Designing a minibinder for ribosomal protein bS6

Burying greasy side chains helps proteins stick together, but burying a charge without a partner is costly. This site, on small ribosomal subunit protein bS6 from Candidatus Sneabacter namystus, mixes both kinds of group on a surface made largely of beta strands. An 87-residue minibinder has to accommodate that mixture.

Target sequence: MKNMPEENRSNFTDLADRLYELVLVVKGSVSSEDADRIALDILSTSLNVEKAVIKREVWGFRKLAYPIKDFKRGHYLFFGLKADSESIQKLKRKLVKSSDLLRYIVLRVSNMSSEPSAILSQESTSGATTSGRAASRS

Starting binder sequence: QSEDELQDEAEKIMKEMAKLRVAGKDGSKEFKKLSKRNAKVQKKIFSANGAEPAFPNAGDAVGSAYRARQASIAQDYENKYEELKAQ

Folding the sequences together gives this model.
């Protein structure tokens, strides 16, 4: 087990890129197009989106299990990221402060499947409200 | 304790559990200790990633996606060690 001394964190250095999965829930009062733009704007503050985003899915406008900030629904967005840990820490600081996000989760992973996430194959068939598939290129 | 340190710890634990499972030792005391420790670490990682006071639940798509990914990662490690064992 090798971790470098904490001084490595205080210096901006060439850290090895790692893989992350990010799930965002954007407040339900905006359109799905605006939710996508909001998410990308937040990512761009910490990452070069063109290089760092290696996988991207729209999971749709979904009912929350319970209200968050008085919202009952939110836009679920998935991003597969390739970035160093310092960039991800910076991103998390931005995610925490965003008034447009209801929830988020960042998970470091060892690999990234090219297959669509399972949530798209089952729940998205139930309604056109997951129409983000057709609009994901916008 | 930093989140990267938690995630590094979780990765190490999952690799060790996968090795033990492939060796048929998933009923051992060693495996059970690792499993309990992993559950604590995973709870901390999941809690630290939400700025919300509310806890995730089984009906929340974010929580379900997280758990599914953790299971997939564990399976990938087991598959790798099975391949090495078969050589």
């Amino acid at each position: 087990m090798k971790n470098m001394p904490e001084e490595n964190r205080s210096n901006f250095t060439d850290l090895a890129d790692r893989l992350y999965e990010l799930v965002l829930v954007v407040k339900g009062s905006v359109s799905s197009e605006d939710a996508d733009r909001i998410a990308l704007d937040i990512l761009s503050t910490s990452l070069n989106v063109e290089k760092a985003v290696i996988k991207r899915e729209v999971w749709g406008f979904r009912k929350l299990a319970y209200p968050i900030k008085d919202f009952k629904r939110g836009h679920y967005l998935f991003f597969g990221l390739k970035a160093d840990s310092e960039s991800i820490q910076k991103l998390k600081r931005k995610l925490v402060k965003s008034s447009d996000l209801l929830r988020y989760i960042v998970l470091r992973v060892s690999n990234m499947s090219s297959e669509p996430s399972a949530i798209l194959s089952q729940e998205s068939t139930s309604g056109a409200t997951t129409s983000g598939r057709a609009a994901s290129r916008s | 304790q930093s989140e990267d340190e938690l995630q590094d710890e979780a990765e190490k634990i999952m690799k060790e559990m996968a090795k033990l499972r492939v060796a048929g030792k998933d009923g051992s005391k060693e495996f059970k200790k690792l499993s309990k420790r992993n559950a604590k670490v995973q709870k901390k990682i999941f809690s630290a990633n939400g700025a919300e006071p509310a806890f995730p639940n089984a009906g929340d798509a974010v929580g379900s996606a997280y758990r599914a990914r953790q299971a997939s990662i564990a399976q990938d490690y087991e598959n790798k060690y099975e391949e090495l064992k078969a050589q």

All structures and binding outcomes here are computed, not measured. Each candidate carries binder edits made to the running best, which begins as the starting design.

1. Q: Would serine in place of Ala51, with threonine in place of Ala61, strengthen the binder's grip? A: No, predicted binding stays roughly where it was. The edits add hydroxyls to a loop and helix 3, but neither design can be placed reliably on the target. The starting design stays.

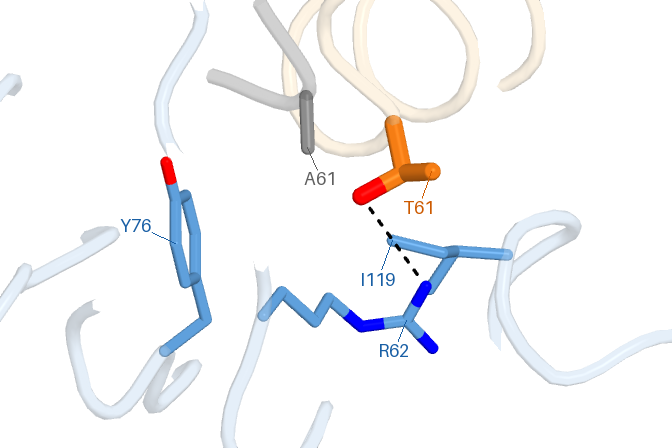
Threonine in place of Ala61 near target Arg62, Tyr76 and Ile119, with the old side chain gray, the new one orange and target residues blue. Each close-up shows one of several predicted models, with close polar atoms joined by dashes; a bond that most other predictions lack is treated as absent in the text.

2. Q: With alanine in place of Glu11, does the candidate bind better or worse than the running best? A: Worse; predicted binding drops. Helix 1 loses a negative charge, but with both poses uncertain, no contact explains the result. Glu11 stays.

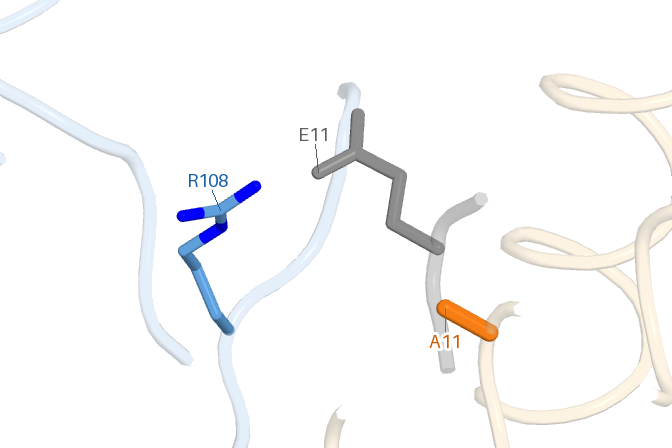
Alanine in place of Glu11, with target Arg108.

3. Q: If I put phenylalanine in place of Ala54 and aspartate in place of Tyr66, does binding go down? A: Yes, it is predicted to drop. The loop gains a ring and helix 3 trades one for a charge. The pose remains uncertain, and neither edit can be blamed alone. Both are discarded.

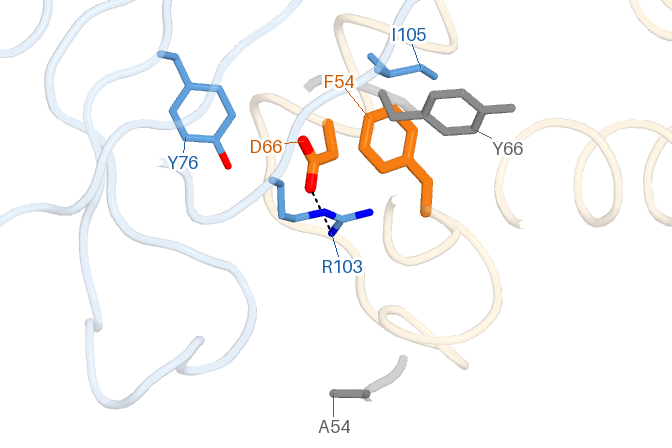
Phenylalanine in place of Ala54 and aspartate in place of Tyr66, with target Tyr76, Arg103 and Ile105 and the old binder overlaid.

4. Q: How do tyrosine in place of Gln7 and isoleucine in place of Val62 alter recognition? A: Predicted recognition improves, and a credible pose emerges. Tyr7, in helix 1, lies against target Leu107 and Arg108, hydrogen bonding to the latter's backbone. Ile62, in helix 3, nestles among target Val23, Tyr76, Arg103 and Ile105. Both plausibly bury nonpolar surface, though their effects cannot be separated. Both carry forward.

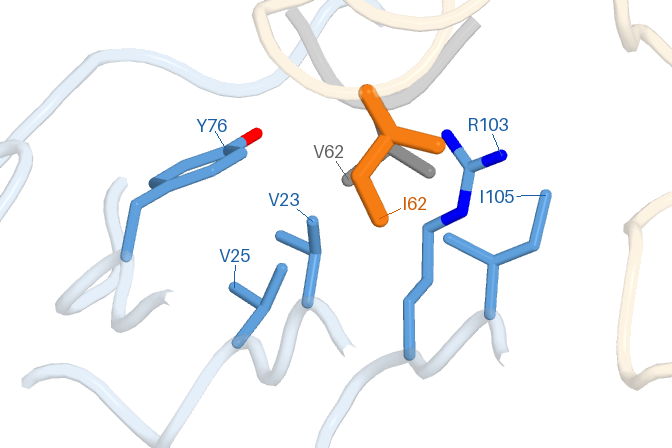
Isoleucine in place of Val62, with target Val23, Val25, Tyr76, Arg103 and Ile105.

5. Q: How does methionine in place of Ala48, with serine in place of Ala51, stack up against the running best? A: Ahead on predicted binding. In helix 2, Ala48 grazes target Lys92, while Met48 finds no lasting partner. In the loop, Ala51 only brushes target Tyr104, whereas Ser51 rests against target Arg103 and Tyr104 and hydrogen bonds with the latter's backbone. This strand pairing may explain the gain, but neither edit is isolated. Both are kept.

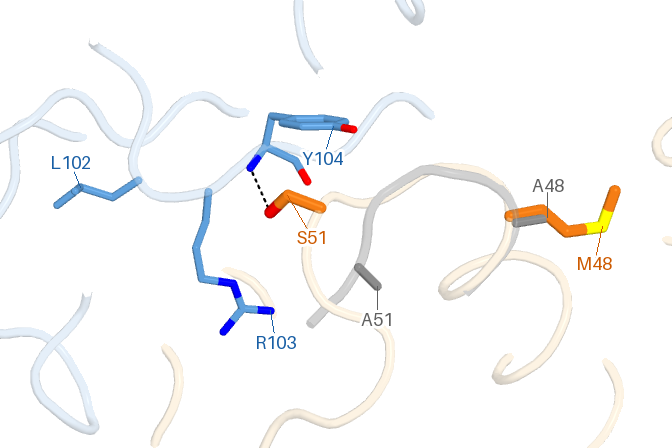
Serine in place of Ala51 and methionine in place of Ala48, with target Leu102, Arg103 and Tyr104 and the old binder overlaid.

6. Q: Would tryptophan in place of Glu52 strengthen the grip? A: No, it greatly weakens the predicted grip. The loop's Glu52 lies against target Arg103, and with tryptophan the pose becomes unreliable. An acid probably suits this positive neighbour better than a bulky neutral ring. Glu52 stays.

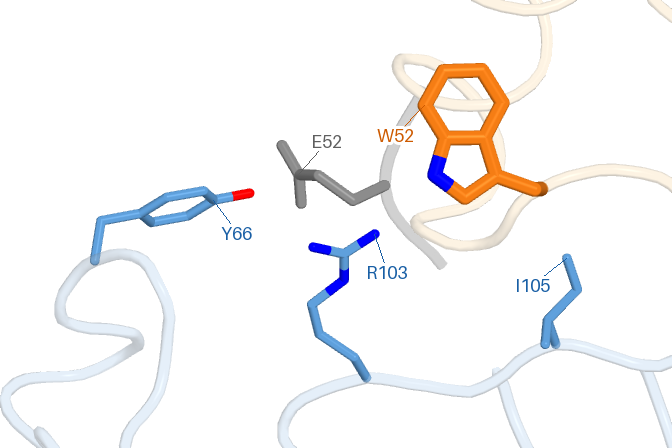
Tryptophan in place of Glu52, overlaid on the earlier pose, with target Tyr66, Arg103 and Ile105.

7. Q: Is binding better or worse with glycine in place of Phe55? A: Far better, by prediction. Phe55 leans on target Arg103, while Gly55 has no stable target contact, so these contacts do not explain the gain. Glycine may let the loop settle into a more suitable shape. It carries forward.

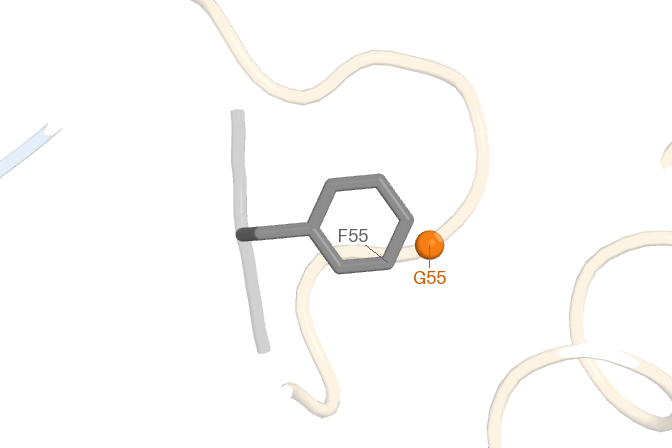
Glycine in place of Phe55, with the old binder overlaid on the new pose.

8. Q: If I introduce tyrosine in place of Asn49, does binding go down? A: Yes, predicted binding drops sharply. This helix 2 position keeps its backbone bond to target Val106, but trades packing there and a hydrogen bond to target Lys92 for contact with target Ile105 and Leu107. Binder Phe46 also leaves target Leu107 as binder Tyr7 meets it, suggesting that the larger ring disturbs the fit. Asn49 stays.

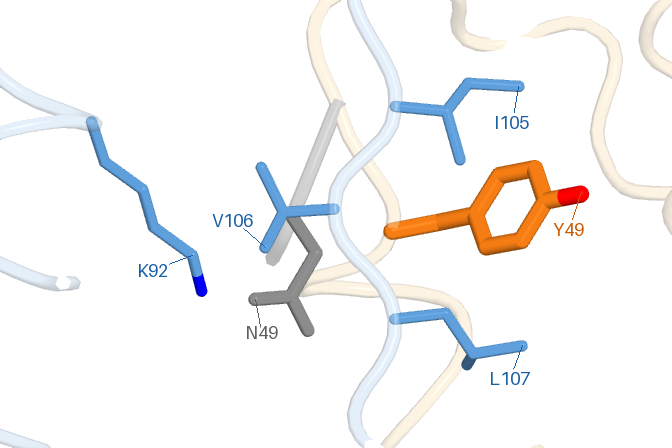
Tyrosine in place of Asn49, with target Lys92, Ile105, Val106 and Leu107.

9. Q: How does valine in place of Arg69 alter recognition? A: Modelled recognition worsens greatly. From helix 3, Arg69 forms a salt bridge with target Glu21, touches target Val109 and hydrogen bonds to the backbone of target Asn111. Valine lacks both the reach and the charge, which may be why no dependable pose remains. Arg69 stays.

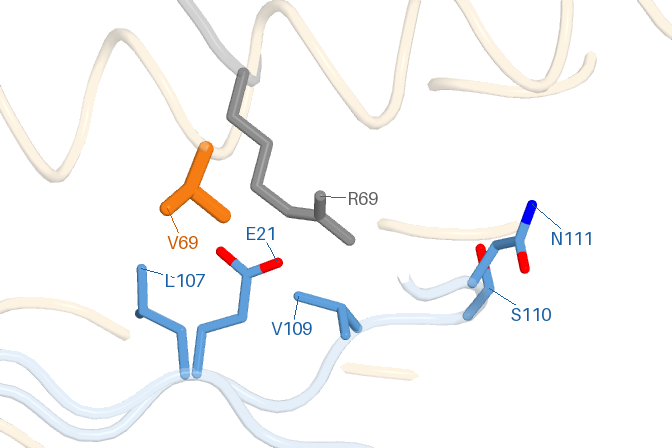
Valine in place of Arg69, with target Glu21, Val109 and Asn111.

10. Q: How does histidine in place of Asn49 compare with the running best? A: Far behind on predicted binding. Histidine preserves the contacts with target Lys92 and Val106, so these do not explain the drop. As with tyrosine, however, binder Phe46 loses target Leu107, hinting that a ring fits poorly here. The edit is discarded.

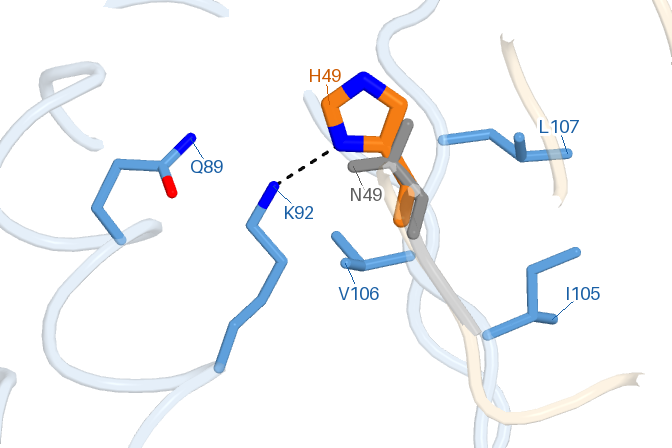
Histidine in place of Asn49, with target Lys92, Val106 and Leu107.

11. Q: Would alanine in place of Ser51, with glutamine in place of Glu52, strengthen the grip? A: No, the computed grip is much weaker. Ala51 loses the hydrogen bonds to target Tyr104 and only skims it and target Arg103. Gln52 loses a faint contact with target Tyr66. The missing bonds, the missing charge or both could be responsible. Neither edit is kept.

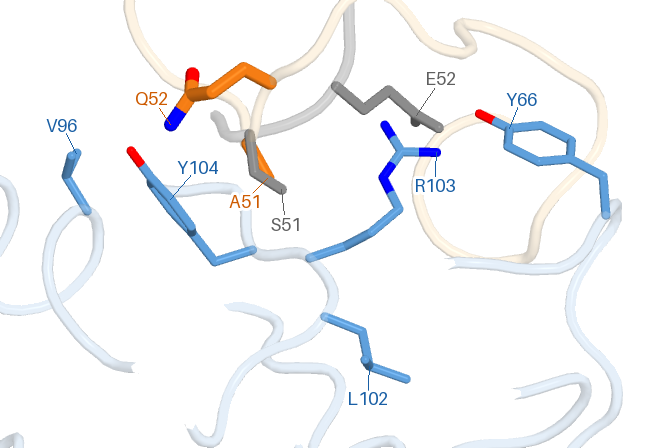
Alanine in place of Ser51 and glutamine in place of Glu52, with target Tyr66, Arg103 and Tyr104.

12. Q: I'm deciding whether to order the candidate with asparagine in place of Gly50. Does it bind the target better or worse than the running best? A: Worse; expected binding drops. The loop glycine lightly touches target Tyr104 and Ile105. Asparagine sits more firmly against that isoleucine, but binder Tyr7 replaces Phe46 on target Leu107. Adding a side chain may shift the neighbouring packing. Gly50 stays.

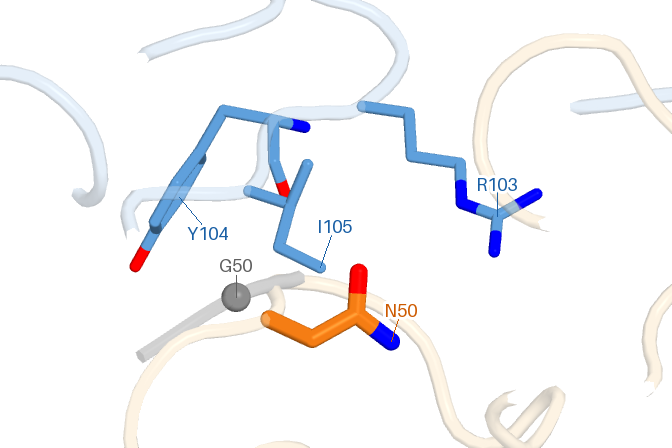
Asparagine in place of Gly50, with target Arg103, Tyr104 and Ile105.

13. Q: With valine in place of Ser51 and leucine in place of Ile62, does binding go down? A: Yes, predicted binding falls steeply. Val51 meets target Ile105 but gives up target Arg103 and the bonds to Tyr104. Leu62 keeps target Val23 and Ile105 but loses Tyr76, and binder Arg69 leaves target Val109. New helix 1 contacts apparently cannot compensate. Either edit could be responsible, and both are discarded.

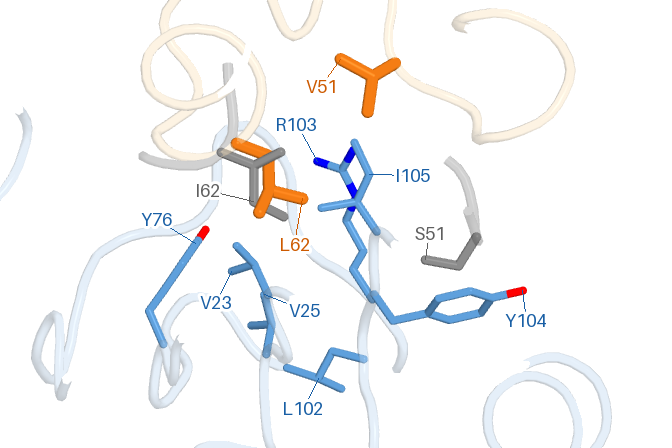
Leucine in place of Ile62 and valine in place of Ser51, with target Val23, Tyr76, Tyr104 and Ile105.

14. Q: How does lysine in place of Ala58 alter recognition? A: Predicted recognition worsens. This loop position swaps a glancing contact with target Arg103 for one with target Ala65. Binder Glu52 gains a hydrogen bond to target Tyr66, while binder Phe46 loses target Leu107. That loss, or added positive charge near an arginine, may be the cost. Ala58 stays.

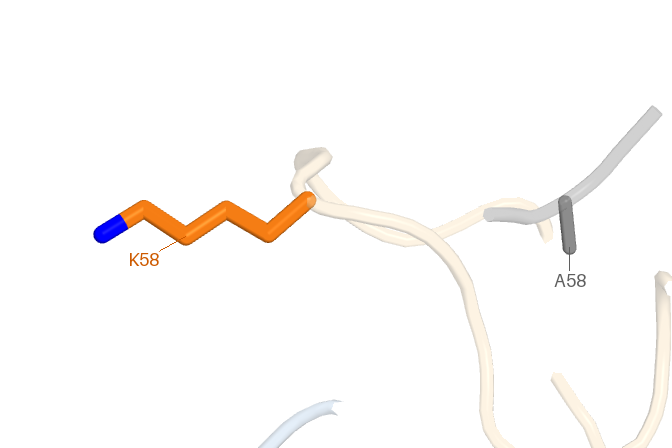
Lysine in place of Ala58, with the old binder overlaid on the new pose.

15. Q: How does methionine in place of Asp60 stack up against the running best? A: Far behind on modelled binding. The loop aspartate touches target Ala65, hydrogen bonds to target Tyr76 and forms a salt bridge with target Arg103. Methionine only brushes the alanine, and binder Phe46 and Arg69 lose packing too. A short polar group probably fits better, and Asp60 stays.

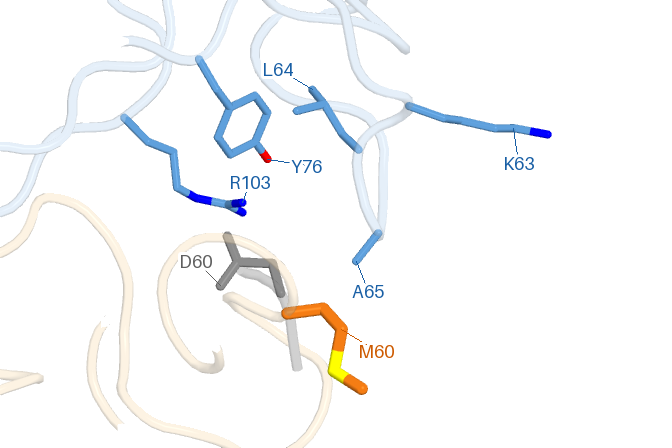
Methionine in place of Asp60, with target Ala65, Tyr76 and Arg103.

16. Q: Would asparagine in place of Glu3 strengthen the grip? A: Yes, it strengthens predicted binding. In helix 1, Glu3 hydrogen bonds to target Gln89 and pairs with the charge of target Lys92, which Asn3 merely grazes. Elsewhere, binder Ser51 and Glu52 gain hydrogen bonds to target Arg103 and Tyr66 respectively, while binder Asp60 loses its salt bridge and Asn49 and Arg69 shed some contact. The loop may seat better, though this mixed exchange offers no clear explanation. Asn3 carries forward.

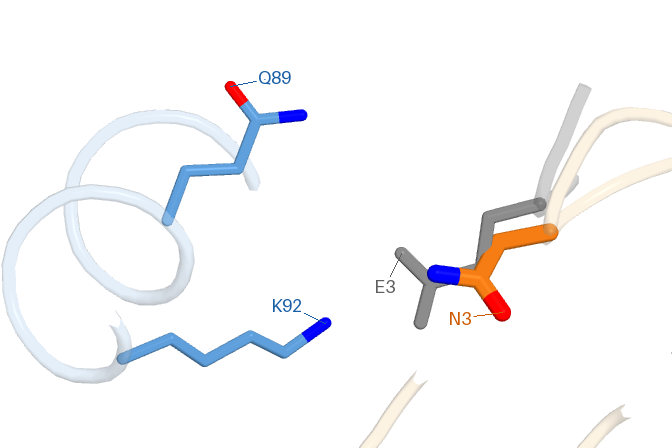
Asparagine in place of Glu3, with target Gln89 and Lys92.

17. Q: Is binding better or worse with threonine in place of Ala61 alone? A: Much worse, by prediction. This helix 3 position still meets target Trp59 and Tyr76 and adds Ile119. Binder Asp60 and Arg69 regain their lost bonds, but Ser51 and Glu52 lose their new ones. The branched side chain may push the loop out of place, a cost perhaps hidden in candidate 1, which lacks a settled pose. Ala61 stays.

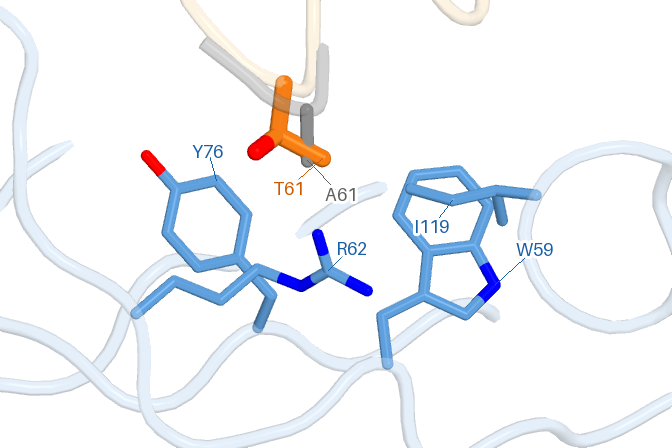
Threonine in place of Ala61, with target Trp59, Arg62, Tyr76 and Ile119.

The overall best is candidate 16, carrying Asn3, Tyr7, Met48, Ser51, Gly55 and Ile62. Its interface is confidently modelled, and its predicted binding is far better than the starting design's.

Final binder sequence: QSNDELYDEAEKIMKEMAKLRVAGKDGSKEFKKLSKRNAKVQKKIFSMNGSEPAGPNAGDAIGSAYRARQASIAQDYENKYEELKAQ

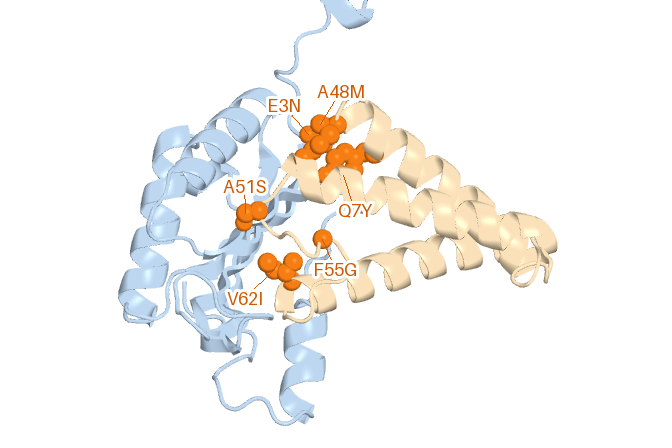
The final complex, with the target pale blue, the binder pale orange and side chains that differ from the start as orange spheres.

What does this target want from a binder? The predictions favor a nonpolar centre, with binder Ile62 against target Val23, Tyr76 and Ile105, binder Phe46 over target Ile105 and Leu107, and a small Ala61 beside target Trp59. They also favor compact polar residues along the target's strand, where binder Asn49 and Ser51 pair with the backbones of target Val106 and Tyr104.

Around that centre, they favor matched polar partners: binder Arg69 with target Glu21, binder Glu52 with target Arg103 and Tyr66, and binder Asp60 with target Tyr76. Binder Asp4, Tyr7 and Asp8 gather around target Arg108, though none is tested alone.

Finally, the predictions favor glycine at binder positions 50 and 55, and avoiding rings at 49 and 52, lysine at 58, threonine at 61, and greasy replacements at 60 and 69. An added local contact can come with weaker predicted binding when contacts elsewhere give way.